# Engineering a nanobody against a RelE/StbE family toxin

The target is a RelE/StbE family addiction module toxin from a Hyphomonadaceae bacterium. The site is a helical surface, mixing hydrophobic and acidic side chains, together with a strand near the N-terminus.

Target sequence: MKILWLESAYLDLIGQIDFIATQNPNAAIGQLEVIENAVDNLSHFPEIGRPRRVASTRELIIQSSPLIVVYRYKPRKKVVQIIRVLHGKQNYPK

Starting binder, a nanobody of 119 residues: QVQLVESGGGLVQAGGSLRLSCAASGSGFIIIKSGWYRQAPGKQRELVAAILALGSTFYADSVKGRFTISRDNAKNTVYLQMNSLKPGDTAVYYCNLVAIPGGTLGSYWGQGTQVTVSS

Numbering runs sequentially along each chain and follows no antibody scheme. At the outset, the binder's CDR1 lies against target Y10, L13, I14, I29 and L32. CDR2 covers a patch from target I14 to I29, and CDR3 reaches target W5, Y10 and E36.

All structures and outcomes are computed, with no experiment behind them. Each step makes one or more replacements in the best design so far, the incumbent, and is judged against it.

## Step 1: L52H/L54P

In CDR2, L52 rests on target I17, while L54 contacts target I14 and D18 and hydrogen-bonds to the latter through its backbone. Swapping in L52H/L54P is predicted to leave a far weaker binder, so the starting design remains the incumbent.

The variant cannot be placed reliably on the target. Histidine brings polarity to a hydrophobic contact, and proline restricts the backbone and removes its amide hydrogen. Either could be responsible.

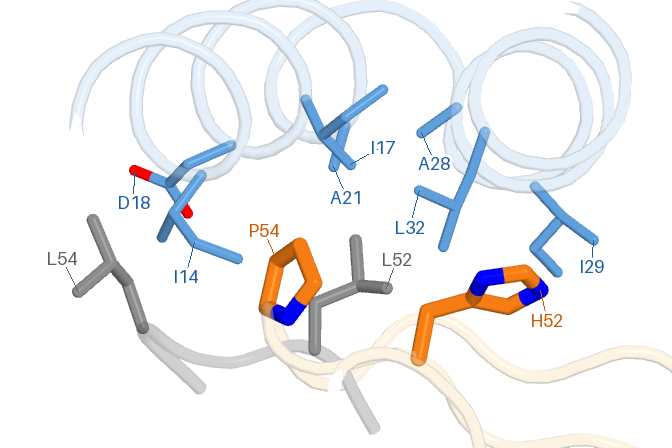
L52H/L54P, with old side chains in gray, new ones in orange, and target I14, I17, D18, A21, A28, I29 and L32 in blue. Each close-up shows one of several predicted models, with close polar atoms joined by dashes; some don't hold up in repeat predictions, and the text doesn't count them.

## Step 2: G103R/T104E

In CDR3, G103 shares a backbone hydrogen bond with target W5, and T104 only grazes target K2, I3 and L4. The prediction for G103R/T104E: a better binder, which becomes the incumbent.

R103 keeps the backbone bond and leans on target L4, and E104 lies against target K2 and L4, although binder I100 loses touch with target W5. Longer side chains probably cover the strand more fully, but this step cannot divide the credit between them.

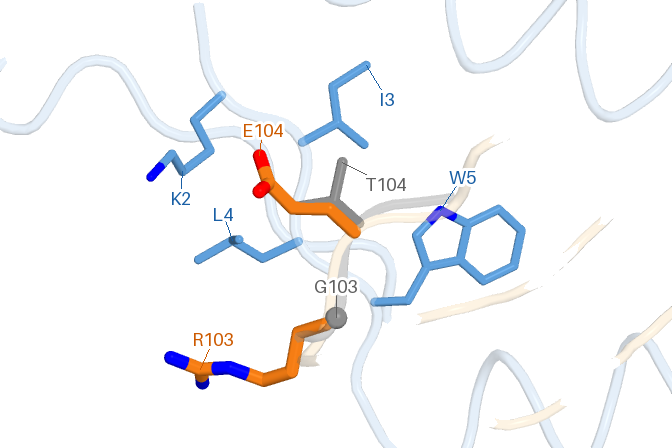
G103R/T104E beside target K2, I3, L4 and W5.

## Step 3: I30V/A53R/R103K

I30 in CDR1 contacts target Y10, A53 in CDR2 contacts target I14, and R103 in CDR3 meets target L4 and the W5 backbone. The computed outcome of I30V/A53R/R103K is a loss of binding, and the incumbent stays.

R53 keeps target I14 and adds a salt bridge to D18, but V30 leaves target Y10 and K103 retains only the backbone bond. Binder L52 moves from target I17 to A21 and I29, binder I32 loses target L13, and binder L54 loses target I14. A bulky arginine may displace the neighboring hydrophobic contacts, though its effect is not isolated.

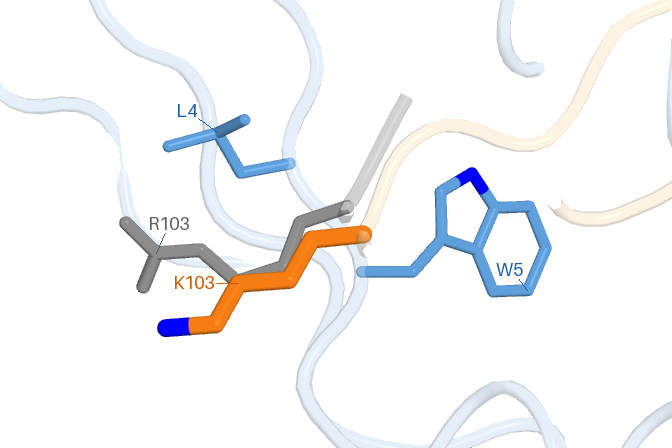
R103K beside target L4 and W5.

## Step 4: I30L

Binder I30, which sits against target Y10, is replaced by its isomer leucine. Here I30L lowers predicted binding and is set aside.

L30 still reaches target Y10, and binder L54 and R103 gain hydrogen bonds. However, binder S56 loses its hydrogen bond to target D18, and binder I32 again parts from target L13. Moving the side-chain branch away from the backbone may alter how CDR1 seats on the helix.

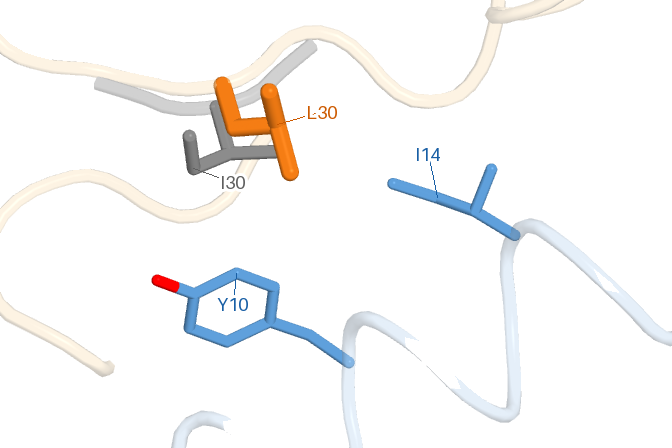
I30L with target Y10 and I14.

## Step 5: G55K/F58M/L105G

In CDR2, G55 brushes target D18 and F58 covers target P25, N26 and I29. In CDR3, L105 lies against target W5 and E36. Swapping in G55K/F58M/L105G is expected to weaken binding greatly, and the incumbent stands.

No dependable bound structure emerges, so contacts cannot explain the loss. Deleting the leucine side chain is one plausible cause, and losing a flexible glycine or an aromatic ring from CDR2 may also contribute.

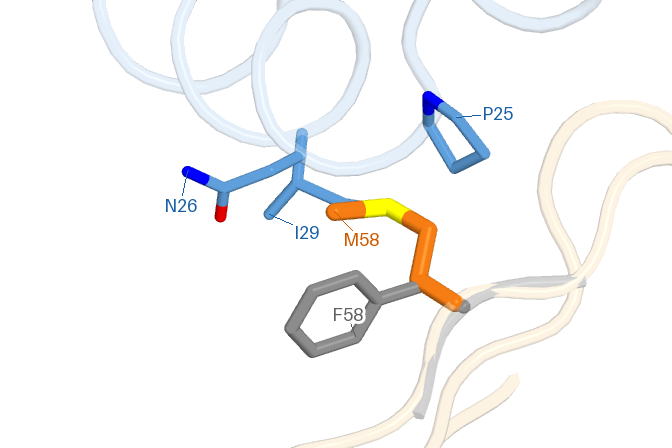
F58M, with the variant laid onto the earlier design's pose, near target P25, N26 and I29.

## Step 6: F29D

F29 in CDR1 makes no lasting contact with the target. The prediction for F29D: a better binder, and the replacement is carried forward.

D29 makes no lasting contact either, so the interface offers no direct explanation. Exchanging a large hydrophobic ring for a small charged group might favor a useful loop conformation.

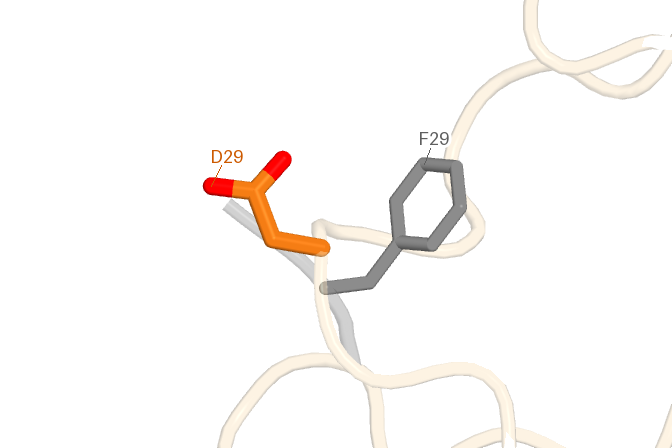
F29D, with no target residue close enough to be drawn.

## Step 7: F58I

In the new incumbent, F58 of CDR2 rests on target P25 and N26. The modelled outcome of F58I is essentially no change in binding, so phenylalanine stays.

I58 keeps target P25 and trades N26 for I29. A branched aliphatic side chain appears to serve this largely hydrophobic patch about as well as a ring.

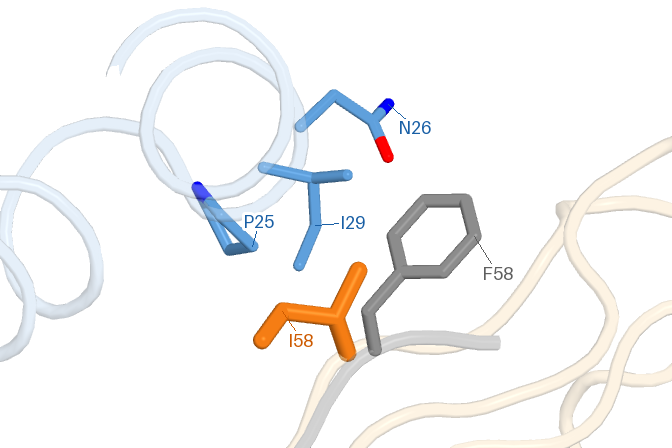
F58I with target P25, N26 and I29.

## Step 8: I30V

Binder I30, the partner of target Y10, is shortened by one carbon. Here I30V keeps predicted binding steady, and the incumbent is retained.

V30 still contacts target Y10. Valine shares the beta-branching of isoleucine, which may explain why it is tolerated where leucine is not. It also seems unlikely to be the sole cause of the loss in step 3.

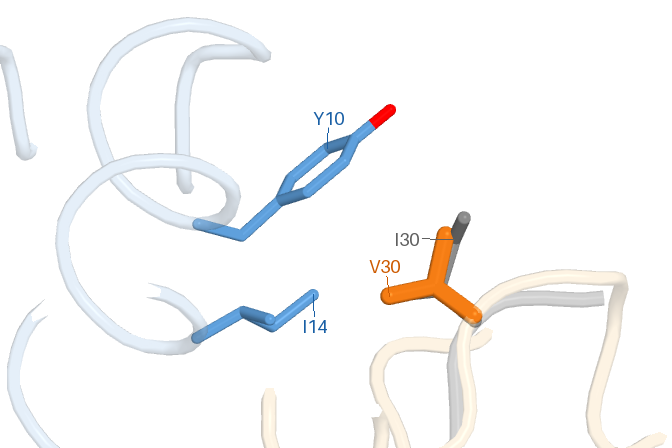
I30V with target Y10 and I14.

## Step 9: S56R/F58I/S107R

In CDR2, S56 skims target D18 and A21, and F58 contacts target P25 and N26. In CDR3, S107 just reaches target E36. Swapping in S56R/F58I/S107R is predicted to give a stronger binder, and all three replacements enter the incumbent.

R56 forms a salt bridge with target D18 and lies along A21 and T22. I58 meets target P25 and I29, and R107 forms a salt bridge with target E36. Since F58I alone is neutral, the arginines are the likelier source of the gain, as each reaches an acid that serine scarcely could. Neither is added on its own, however.

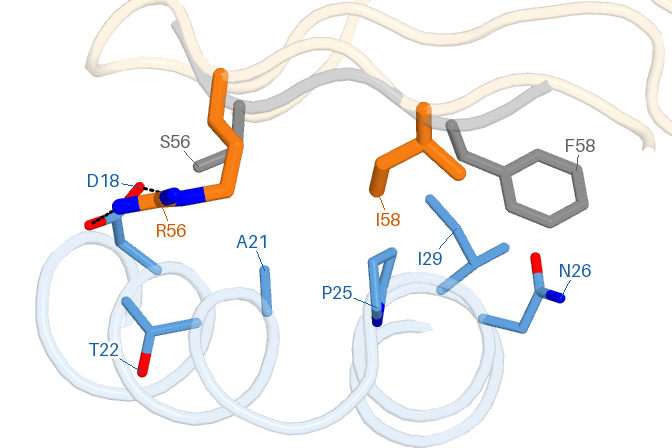
S56R/F58I with target D18, A21, T22, P25, N26 and I29.

## Step 10: R107H

R107 in CDR3 holds a salt bridge to target E36. The prediction for R107H: no appreciable change in binding, so arginine remains.

H107 rests against target E36 and hydrogen-bonds to it. A polar partner for this glutamate seems sufficient, even without a full positive charge.

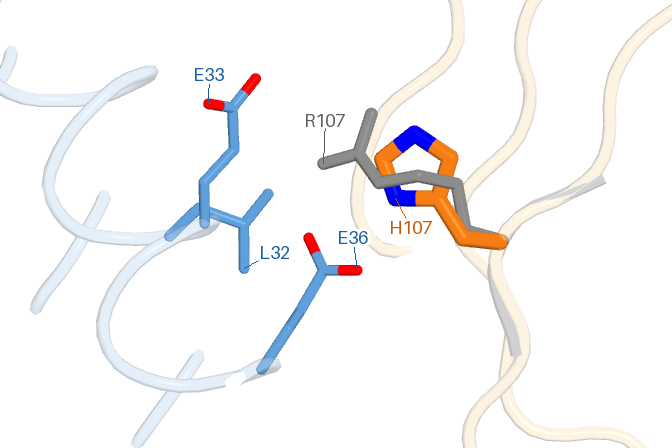
R107H with target L32, E33 and E36.

## Step 11: E104Q

E104 in CDR3 lies across target K2 and L4. The computed outcome of E104Q is about the same engagement of the target, and glutamate is kept.

Q104 touches the same residues. Glutamine has a similar shape but no charge, suggesting that reach along the strand matters more than attraction to the target's lysine.

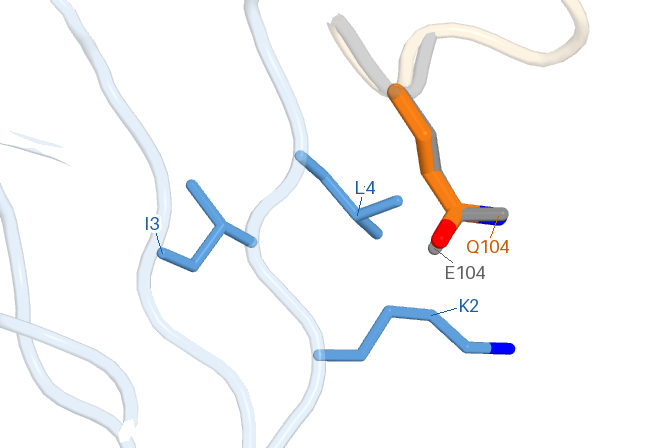
E104Q beside target K2, I3 and L4.

## Step 12: K33A/V98L/R103G

K33 in CDR1 contacts target L32. In CDR3, V98 contacts target E36, and R103 now holds only its backbone bond to target W5. Here K33A/V98L/R103G leaves predicted binding level, and the incumbent stays.

A33 hardly reaches target L32 and binder I32 loses it, but L98 now contacts it, perhaps in compensation. Binder E104 loses target L4. G103 preserves the bond to target W5, which needs no side chain.

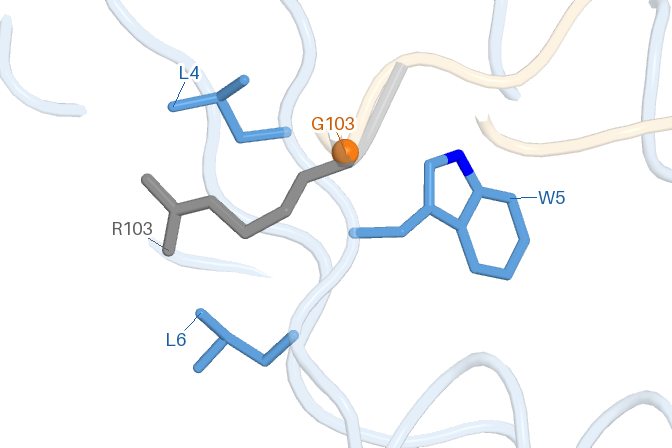
R103G beside target L4, W5 and L6.

## Step 13: R56G

R56 in CDR2 pairs with target D18 and stretches over A21 and T22. Swapping in R56G is expected to leave an equally good binder, and it is not adopted.

G56 makes only glancing contact with target D18, but binder L52 now touches that aspartate and the backbone of binder L54 hydrogen-bonds to it. These contacts may make up for the salt bridge, which appears dispensable in this setting.

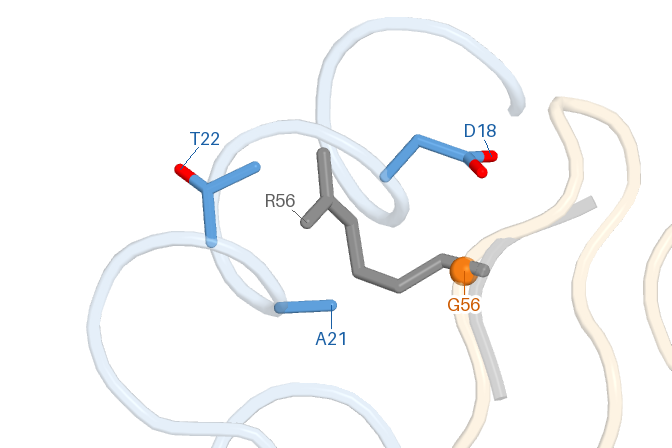
R56G with target D18, A21 and T22.

## Step 14: I30T/K33A/R103G

In CDR1, I30 touches target Y10 and K33 touches target L32, while R103 in CDR3 bonds to the backbone of target W5. The prediction for I30T/K33A/R103G: much the same binding, with no change of incumbent.

T30 keeps target Y10, which binder I31 and I32 now also engage. A33 nearly loses target L32, and G103 keeps its backbone bond. Binder L54, R56 and V98 give up target I14, T22 and E36, respectively. Threonine is polar but beta-branched, consistent with shape being the main requirement at position 30.

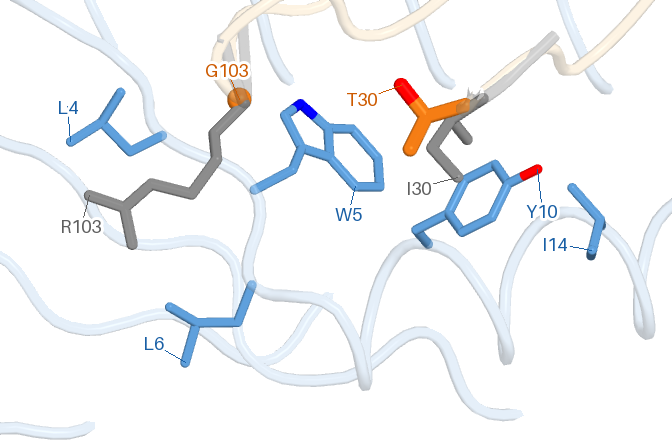
I30T/R103G with target L4, W5, L6, Y10 and I14.

## Step 15: L54G/R56F/R103G

In CDR2, L54 covers target I14 and D18, and R56 engages target D18, A21 and T22. R103 in CDR3 bonds to target W5. The modelled outcome of L54G/R56F/R103G is weaker engagement, and the variant is dropped.

G54 offers just a backbone hydrogen bond to target D18. F56 covers the same residues as arginine without the salt bridge, and G103 keeps its bond. Because glycine is tolerated at 56 and 103 in other steps, suspicion falls on the missing leucine, although a phenyl ring beside an aspartate may also be costly.

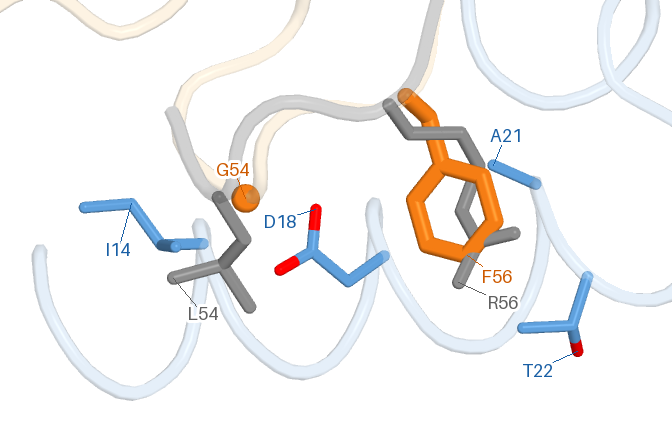
L54G/R56F with target I14, D18, A21 and T22.

## Step 16: L105Q

L105 in CDR3 nestles against target W5 and E36. Here L105Q lowers predicted binding, and leucine stays.

Q105 keeps both contacts and adds hydrogen bonds to target D40 and the E36 backbone. Binder R103 gains contact with target W5, and binder E104 forms a salt bridge with target K2. These additions probably fail to repay the cost of stripping water from an amide and losing a hydrophobic partner for the tryptophan.

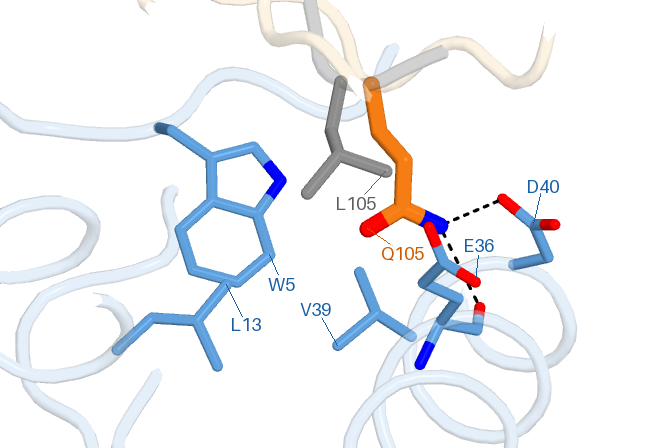
L105Q with target W5, L13, E36, V39 and D40.

## Step 17: G102L/E104Q

In CDR3, G102 only brushes target L4, while E104 contacts target K2 and L4. Swapping in G102L/E104Q is predicted to leave binding about as strong, so the incumbent holds.

L102 remains at the fringe of target L4, and Q104 matches the glutamate's contacts. Binder R107 gains a salt bridge to target E33 without evident benefit. The added leucine presumably buries too little surface to matter.

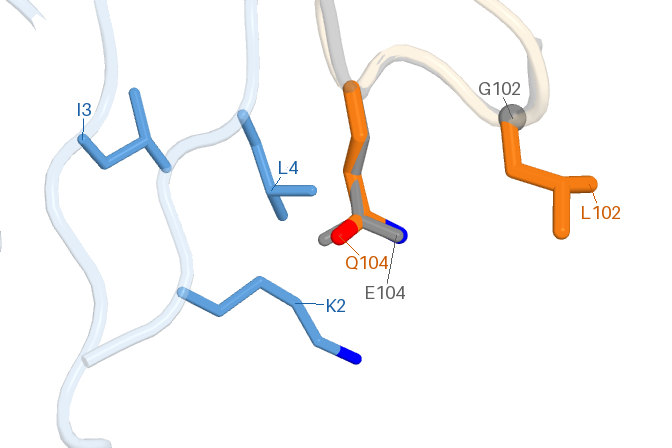
G102L/E104Q beside target K2, I3 and L4.

## Step 18: L105E

Binder L105, in contact with target W5 and E36, is replaced by glutamate. The prediction for L105E: a far worse binder, which is discarded.

E105 still touches target W5, but its carboxylate sits near target E36 and D40. A new salt bridge from binder E104 to target K2 does not rescue it. Charge repulsion, added to the cost of burying a polar group, would explain why glutamate fares worse than glutamine.

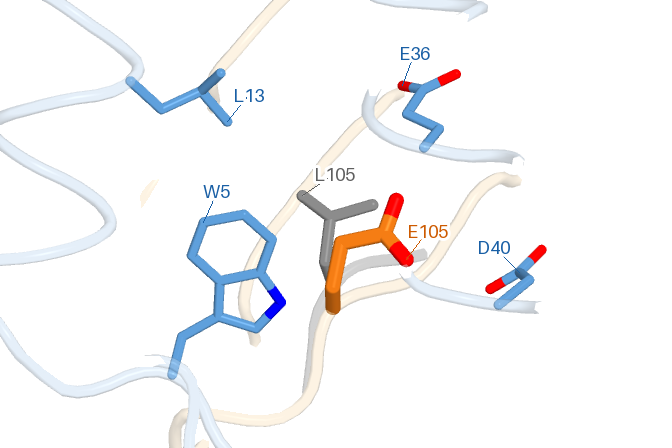
L105E with target W5, L13, E36 and D40.

## Step 19: V98A/I100F

In CDR3, V98 contacts target E36 and I100 contacts target Y10. The computed outcome of V98A/I100F is a loss of binding, and the incumbent is unchanged.

A98 scarcely reaches target E36, F100 spans target W5 and Y10, and binder E104 loses target K2. A gap at 98 or crowding by the ring at 100 could unsettle the loop, and this step cannot distinguish them.

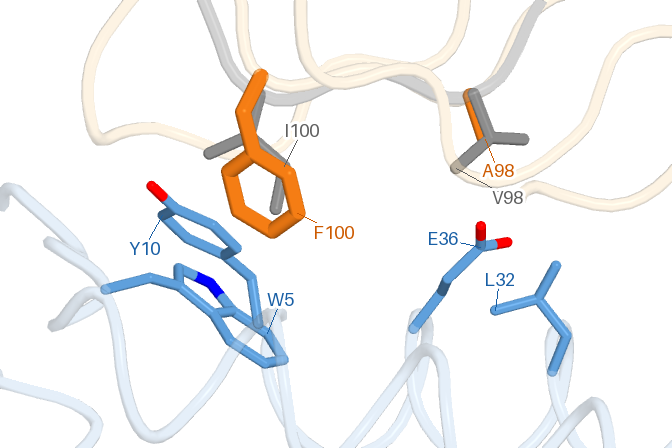
V98A/I100F with target W5, Y10, L32 and E36.

## The final design: F29D/S56R/F58I/G103R/T104E/S107R

The best design is the incumbent from step 9, which also carries the replacements of steps 2 and 6. It is predicted to bind far better than the starting nanobody, and its interface is modelled with confidence.

Final sequence: QVQLVESGGGLVQAGGSLRLSCAASGSGDIIIKSGWYRQAPGKQRELVAAILALGRTIYADSVKGRFTISRDNAKNTVYLQMNSLKPGDTAVYYCNLVAIPGRELGRYWGQGTQVTVSS

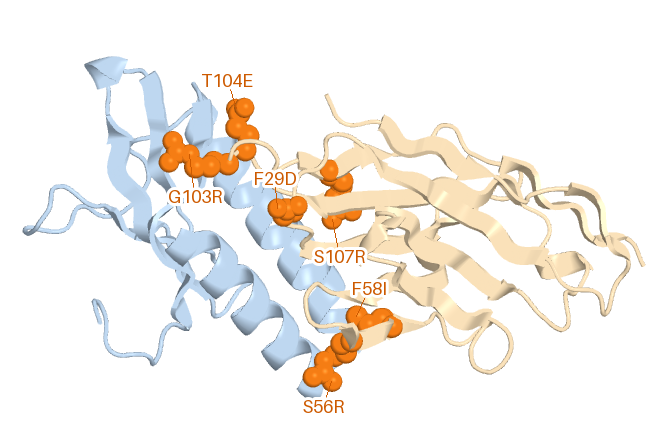
The final complex, with the target in pale blue, the binder in pale orange and the side chains that differ from the start as orange spheres.

## What this target wants from a binder

The predictions favor hydrophobic cover for the target's helices. Binder I30 and I100 meet target Y10, binder I32 meets target L13, I14 and L32, and binder residues 52 to 54 cover target I14 and I17. Binder I58 and framework L47 share target I29. The clearest preference is for leucine at binder position 105, against target W5. Position 30 appears to suit a beta-branched side chain, and 58 accepts phenylalanine or isoleucine.

Around this core, the predictions favor a backbone bond from binder position 103 to target W5, with glutamate or glutamine at 104 lying along the strand. Arginines at binder positions 56 and 107 complement target D18 and E36, though either salt bridge alone can be spared. Aspartate is preferred to phenylalanine at binder position 29, for reasons the contacts do not reveal.

The replacements to avoid are polar residues at binder position 105, above all an acid, and leucine at 30. Combinations that remove the CDR2 leucines, put arginine at 53, or shrink 98 while enlarging 100 also fare poorly. Extra hydrogen bonds and salt bridges do not raise predicted binding here when they come at the expense of hydrophobic fit.